Researcher: This site on a glutathione peroxidase from Pseudomonadota mixes positively charged lysines with nonpolar side chains and exposed backbone. How does a nanobody suit all three?

The target sequence is: MNDITQLPPFPDRLSVDPRSPYYNAAVLEHDVGIKLDNKERINVEEYCISEGWIKVAAGKARDRKGNPMTIKVKGKVEPFYR

The starting nanobody, numbered sequentially along its chain, is: QVQLVESGGGLVQAGGSLRLSCAASGSISGFFIMGWYRQAPGKERELVAAITYDGDTYYADSVKGRFTISRDNAKNTVYLQMNSLKPEDTAVYYCNFSLGSELSTDESDYSYWGKGTPVTVSS

Predicted complex (target, then binder):
Amino acid sequence: MNDITQLPPFPDRLSVDPRSPYYNAAVLEHDVGIKLDNKERINVEEYCISEGWIKVAAGKARDRKGNPMTIKVKGKVEPFYR
Amino acid sequence: QVQLVESGGGLVQAGGSLRLSCAASGSISGFFIMGWYRQAPGKERELVAAITYDGDTYYADSVKGRFTISRDNAKNTVYLQMNSLKPEDTAVYYCNFSLGSELSTDESDYSYWGKGTPVTVSS
Repeated sequence: MNDITQLPPFPDRLSVDPRSPYYNAAVLEHDVGIKLDNKERINVEEYCISEGWIKVAAGKARDRKGNPMTIKVKGKVEPFYR
Repeated sequence: QVQLVESGGGLVQAGGSLRLSCAASGSISGFFIMGWYRQAPGKERELVAAITYDGDTYYADSVKGRFTISRDNAKNTVYLQMNSLKPEDTAVYYCNFSLGSELSTDESDYSYWGKGTPVTVSS
């Protein structure tokens, strides 16, 4: 696993959905926060640093495939460990 | 093929109200998300409000308590009731209908845009 003084580096793109190719269990086993334009955002389902966006869940509604409604919000993305 | 037509925009004094409508014509129905974006001069297009087929809603913080989104699934129509309008609400308002679960300004094969309806709120 990781040593006590070092956490896994954040990938450029990360999704909490285990079905996503951007899922990363090593990162997600930690308490991850996301800032967009220097303000922390909650309910983040996915981010991409290089493209500059996050996808946030909005409400409890799910489509027929079980996917939540998400809103793509552009800005400067900074993931961090709590 | 789907065409989205907005209506209800115009000029209104601050504190006033407008009701926007957007109807889809064509062979596609059952849109999961219907929403409204706006774009002010010199700014990027921003999400204002969205509503799912089942009636769950989302509002930008800047419009909460003043704007109400609703939809009529049988008519393939979304509405935006805009109350207590402020000059900063001045923008072109666009409706966006999506078959998928994501709202975004990016191009998609699963979402459709209206041509926009201008709203001007004078002080």

Modeller: The structures here are computed, and so are the binding outcomes drawn from them; nothing is measured. Each mutant is compared with the working design, the best so far.

Researcher: Take L103W with D106E, in the binder's CDR3. L103 makes backbone hydrogen bonds with target T70 and K72, and D106 forms salt bridges with target K72 and K74.

Modeller: The pair is predicted to diminish binding, and no reliable pose emerges. A bulky tryptophan could disturb the backbone pairing, or the longer glutamate could misplace the charge.

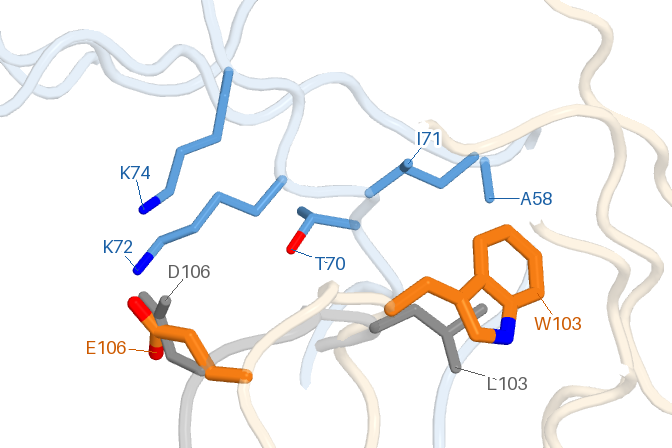
L103W and D106E near target T70, I71, K72 and K74, with old side chains gray, new ones orange and target residues blue. Each close-up shows one of several predicted models, with close polar atoms joined by dashes; the text counts only contacts that most of the models share.

Researcher: What about T105V in CDR3? The threonine only grazes target K74.

Modeller: A predicted loss, with the binder's placement uncertain. Valine has a similar shape but no hydroxyl, so a polar group may matter beside that lysine.

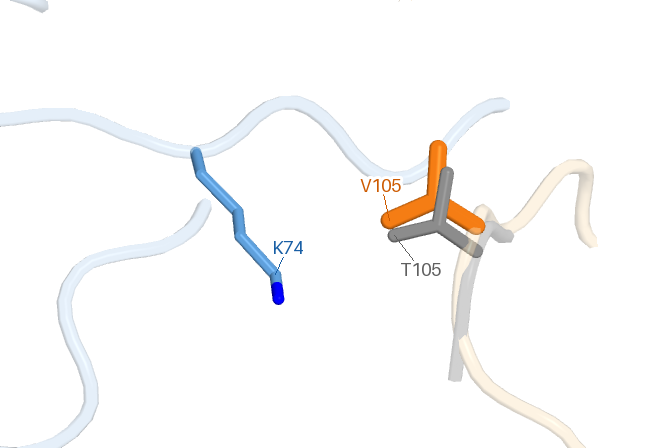
T105V near target K74, with the mutant laid onto the earlier design's pose.

Researcher: And I33V with L103I? In CDR1, I33 rests against target M69, while L103 pairs with the target backbone at T70 and K72.

Modeller: Together they are predicted to diminish binding, again without a dependable pose. Valine may fall short of the methionine, or isoleucine's branching near the backbone may strain CDR3.

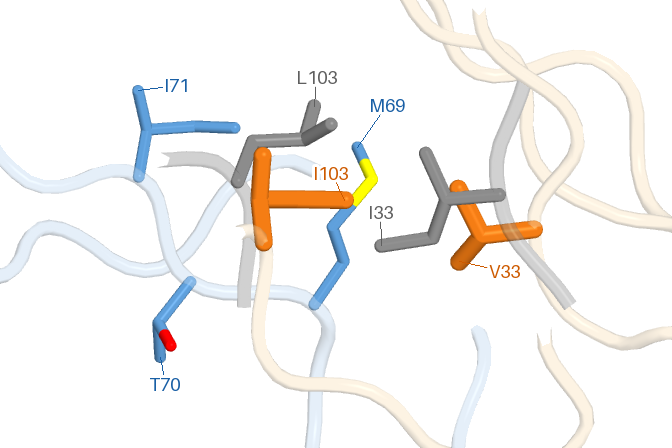
L103I and I33V near target M69, T70 and I71.

Researcher: How does F32L fare? This CDR1 phenylalanine lies against target A61, R62 and D63.

Modeller: It brings a large predicted gain and becomes the working design. Leucine contacts target M69 instead, as binder Y53 now does, and the binder's framework D61 gains packing and a salt bridge with target K39. The smaller side chain probably lets the nanobody settle more closely around the methionine.

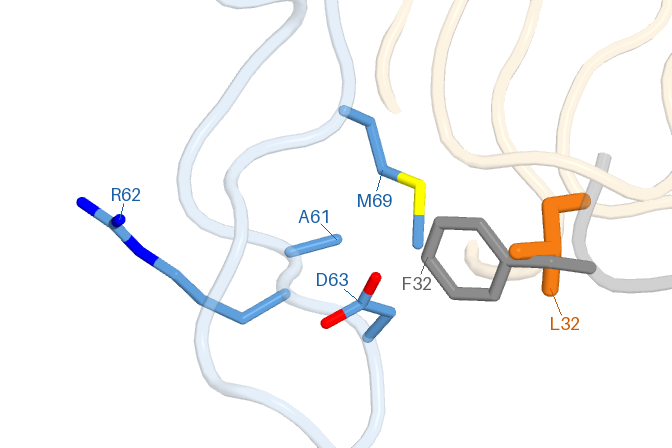
F32L with target A61, R62, D63 and M69.

Researcher: Consider D54N in CDR2, where the aspartate just brushes target A61.

Modeller: This is predicted to boost binding, so it joins F32L in the working design. Asparagine touches that alanine just as faintly, and binder D61 loses its packing against target K39. The contacts don't explain the gain.

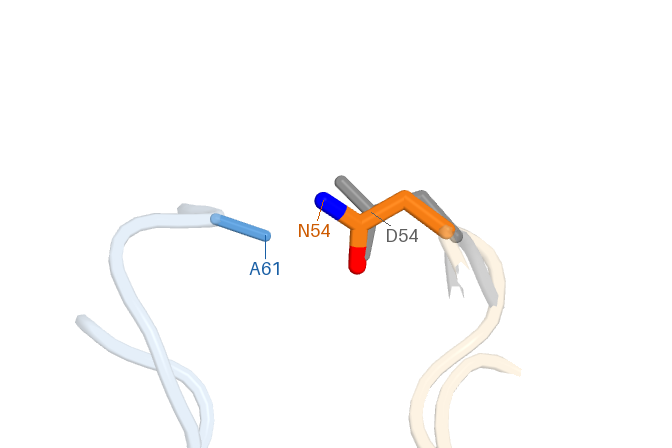
D54N beside target A61.

Researcher: What happens with Y53F? The CDR2 tyrosine sits against target A61 and M69.

Modeller: Predicted binding is essentially unchanged, and tyrosine stays. Phenylalanine keeps both contacts, suggesting that the ring matters more than the hydroxyl.

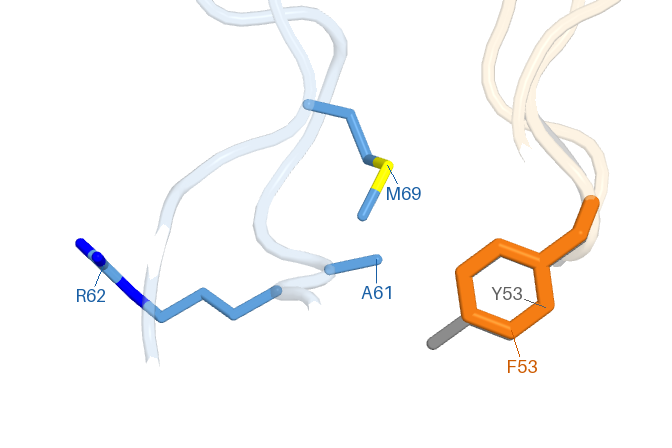
Y53F with target A61, R62 and M69.

Researcher: And Y58L, also in CDR2? That tyrosine covers target V56, I71 and V73.

Modeller: The prediction holds about level, so the replacement isn't kept. Leucine still meets target V56 and I71, though the contact with target V73 goes, as does a salt bridge from binder D61 to target R41. A sizeable aliphatic side chain seems sufficient for this nonpolar patch.

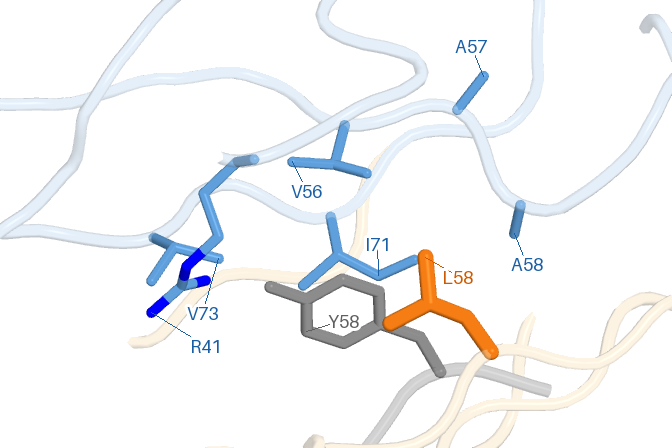
Y58L with target V56, A58, I71 and V73.

Researcher: What does T52S do? The CDR2 threonine leans on target M69.

Modeller: It is predicted to diminish binding sharply. Serine holds no lasting target contact. Binder I33 also leaves target M69, binder S104 leaves target K72, and binder T105 loses a hydrogen bond to target K74. Threonine's methyl group apparently helps seat the wider interface.

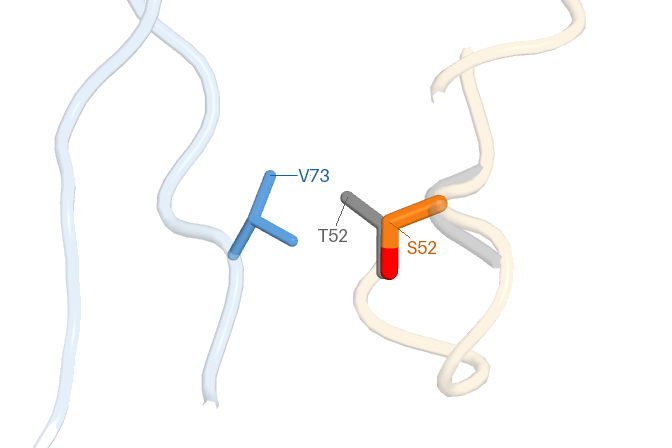
T52S and target V73, with the old binder laid onto the new pose.

Researcher: Take S101G with E102N in CDR3. S101 touches target D63 and M69 and shares a backbone hydrogen bond with target T70; E102 forms a salt bridge with target K55.

Modeller: The result is a large predicted loss, with no trustworthy pose. Glycine may loosen the loop, and asparagine removes the charge that pairs with the lysine. Either could be responsible.

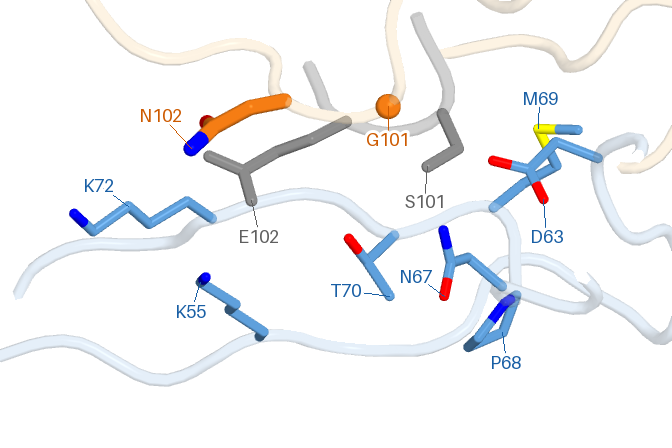
S101G and E102N near target K55, D63, M69 and T70, with the mutant laid onto the earlier design's pose.

Researcher: How about T52R with Y53E? Both CDR2 residues contact target M69, and Y53 also meets target A61.

Modeller: They are predicted to diminish binding greatly, and the complex's arrangement is uncertain. Charged groups are probably costly to bury against methionine and alanine, and arginine may not fit, but their effects can't be separated.

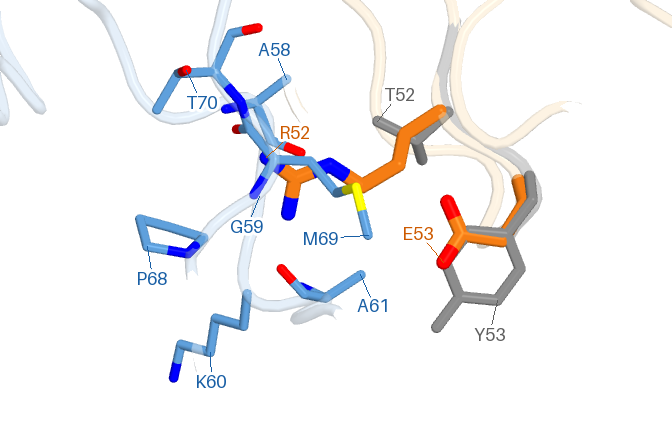
T52R and Y53E near target A58, A61 and M69, with the mutant laid onto the earlier design's pose.

Researcher: And S101D alone, at the CDR3 serine that touches target D63 and M69 and bonds to the backbone of target T70?

Modeller: A large predicted loss follows, with no convincing placement. The new carboxylate would sit near target D63, so repulsion is a plausible cause despite the site's many lysines.

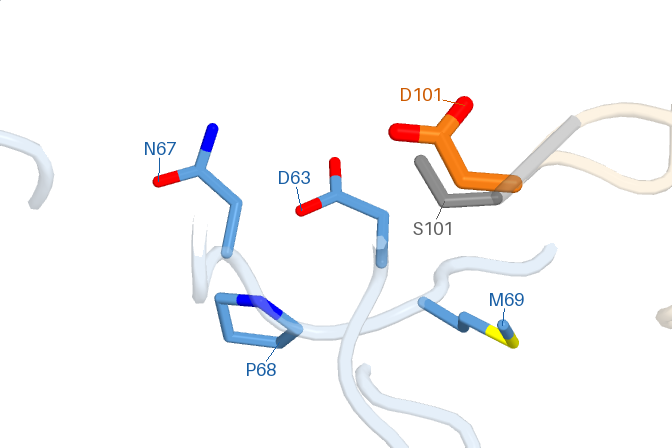
S101D with target D63, N67, P68 and M69.

Researcher: What about D106M? In the working design, this CDR3 aspartate forms a salt bridge with target K72.

Modeller: That is predicted to diminish binding substantially. Methionine lies along the lysine, and binder E102 picks up a salt bridge to it. Neither seems to compensate for losing the charge at binder position 106.

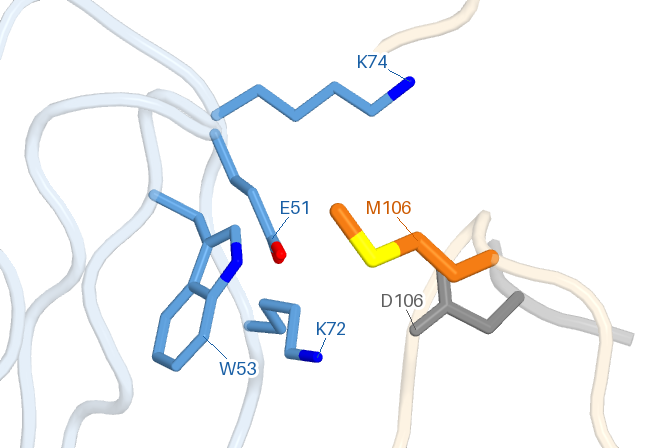
D106M with target E51, W53, K72 and K74.

Researcher: Consider L32N with Y58Q. Binder L32 contacts target M69, and binder Y58 covers target V56, I71 and V73.

Modeller: The predicted loss is large. Asparagine still touches target M69, while glutamine meets target A58 and I71 and hydrogen-bonds to the backbone of target A57. Binder E102 gains contact with target K72, and binder D61 loses its bridge to target R41. Polar amides probably cover these greasy surfaces poorly, though neither replacement is isolated.

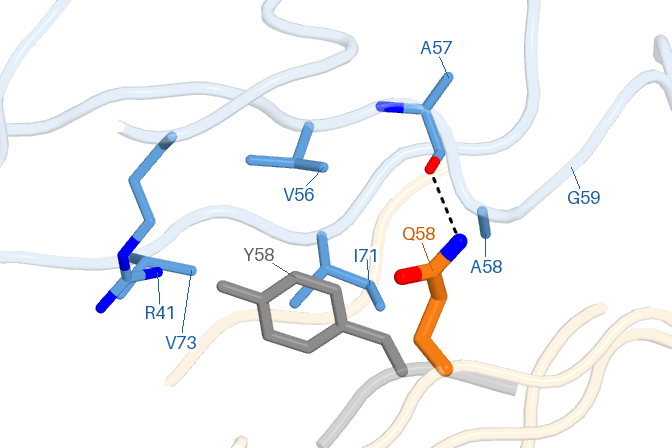
Y58Q with target V56, A57, A58, I71 and V73.

Researcher: And L103S, at the CDR3 leucine whose backbone bonds with target T70 and K72?

Modeller: It is predicted to diminish binding steeply. Serine only skims target T70, the backbone bonds are gone, and binder T105 loses its hydrogen bond to target K74. Serine has the same backbone groups, so leucine's side chain presumably helps hold them in position.

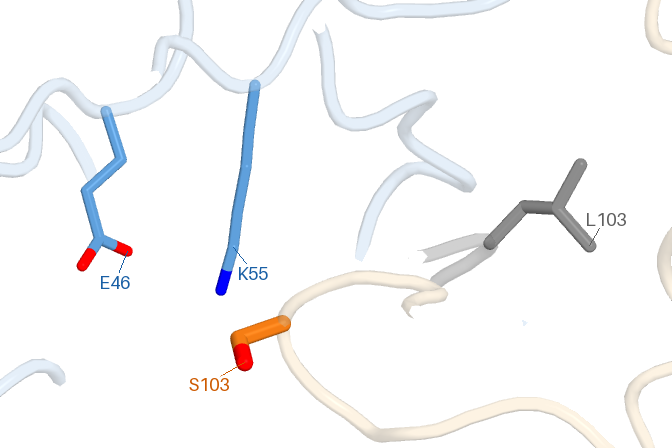
L103S with target E46 and K55, the old binder laid onto the new pose.

Researcher: What does I33V do by itself, shortening the CDR1 residue that rests on target M69?

Modeller: It gives a large predicted loss. Valine makes only faint contact with target M69 and I71, so isoleucine's extra carbon appears necessary for close packing. This may also have contributed to the earlier result with L103I.

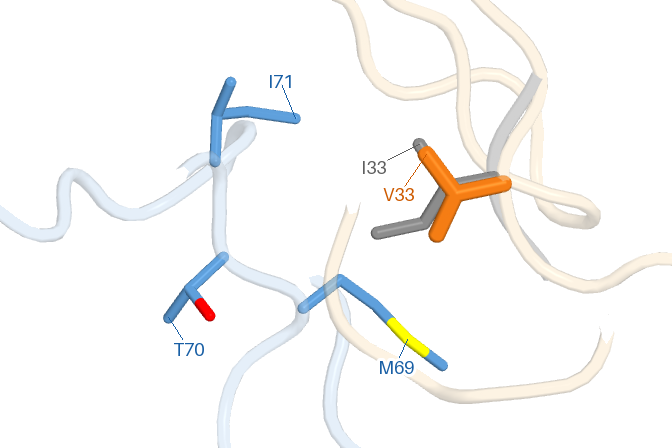
I33V with target M69, T70 and I71.

Researcher: How about T52V with S104T? T52 in CDR2 contacts target M69, and S104 in CDR3 contacts target K72.

Modeller: The pair is predicted to boost binding and enters the working design. Valine reaches target A58 as well as M69, and threonine stays against target K72. Binder N54 now nestles against target A61, and binder Y58 against target A58. The binder gives up contacts from its A50, D61 and S101 to target I71, R41 and D63, respectively. A branched nonpolar residue at 52 plausibly suits this surface, consistent with the loss predicted for serine, but S104T may contribute too.

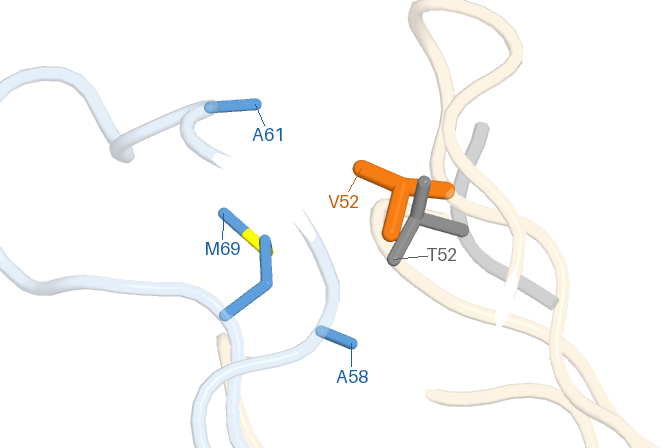
T52V with target A58, A61 and M69.

Researcher: Which design comes out best overall?

Modeller: The one carrying F32L, T52V, D54N and S104T. It shows a large predicted gain over the start, with a confidently modelled interface.

Its sequence is: QVQLVESGGGLVQAGGSLRLSCAASGSISGFLIMGWYRQAPGKERELVAAIVYNGDTYYADSVKGRFTISRDNAKNTVYLQMNSLKPEDTAVYYCNFSLGSELTTDESDYSYWGKGTPVTVSS

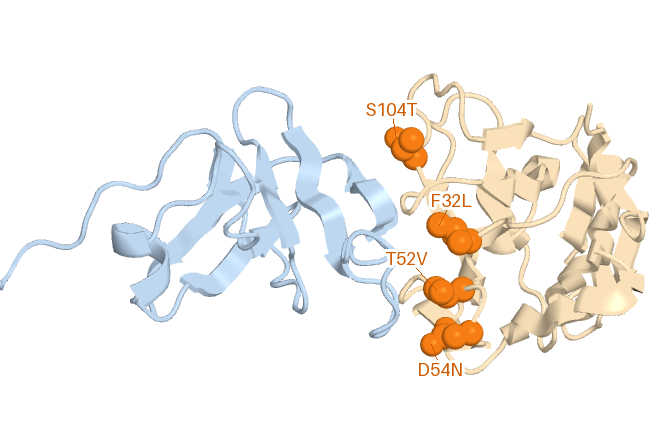
The whole final complex, with the target pale blue, the binder pale orange and side chains that differ from the start as orange spheres.

Researcher: So what does this target want from a binder?

Modeller: The predictions favor close nonpolar packing around target M69, from leucine at binder position 32, isoleucine at 33, a small branched residue at 52 and an aromatic ring at 53. Beside that cluster, binder L47 and Y58 cover target I71, with leucine tolerated at 58. Binder D56 hydrogen-bonds to the backbone of target K60 and A61, and asparagine is preferred to aspartate at binder position 54.

In CDR3, they favor keeping S101 and L103, which pair with the target backbone at T70 and K72, along with T105. Acidic residues belong where they meet lysines: binder E102 with target K55, binder D106 with target K72 and K74, and binder D61 with target K39.

They argue against shortening binder residues 33 or 103, serine at 52, valine at 105, an acid at 101 and a nonpolar residue in place of D106. On the less direct evidence of paired replacements, they also disfavor charges or amides in the positions that cover target M69 and I71.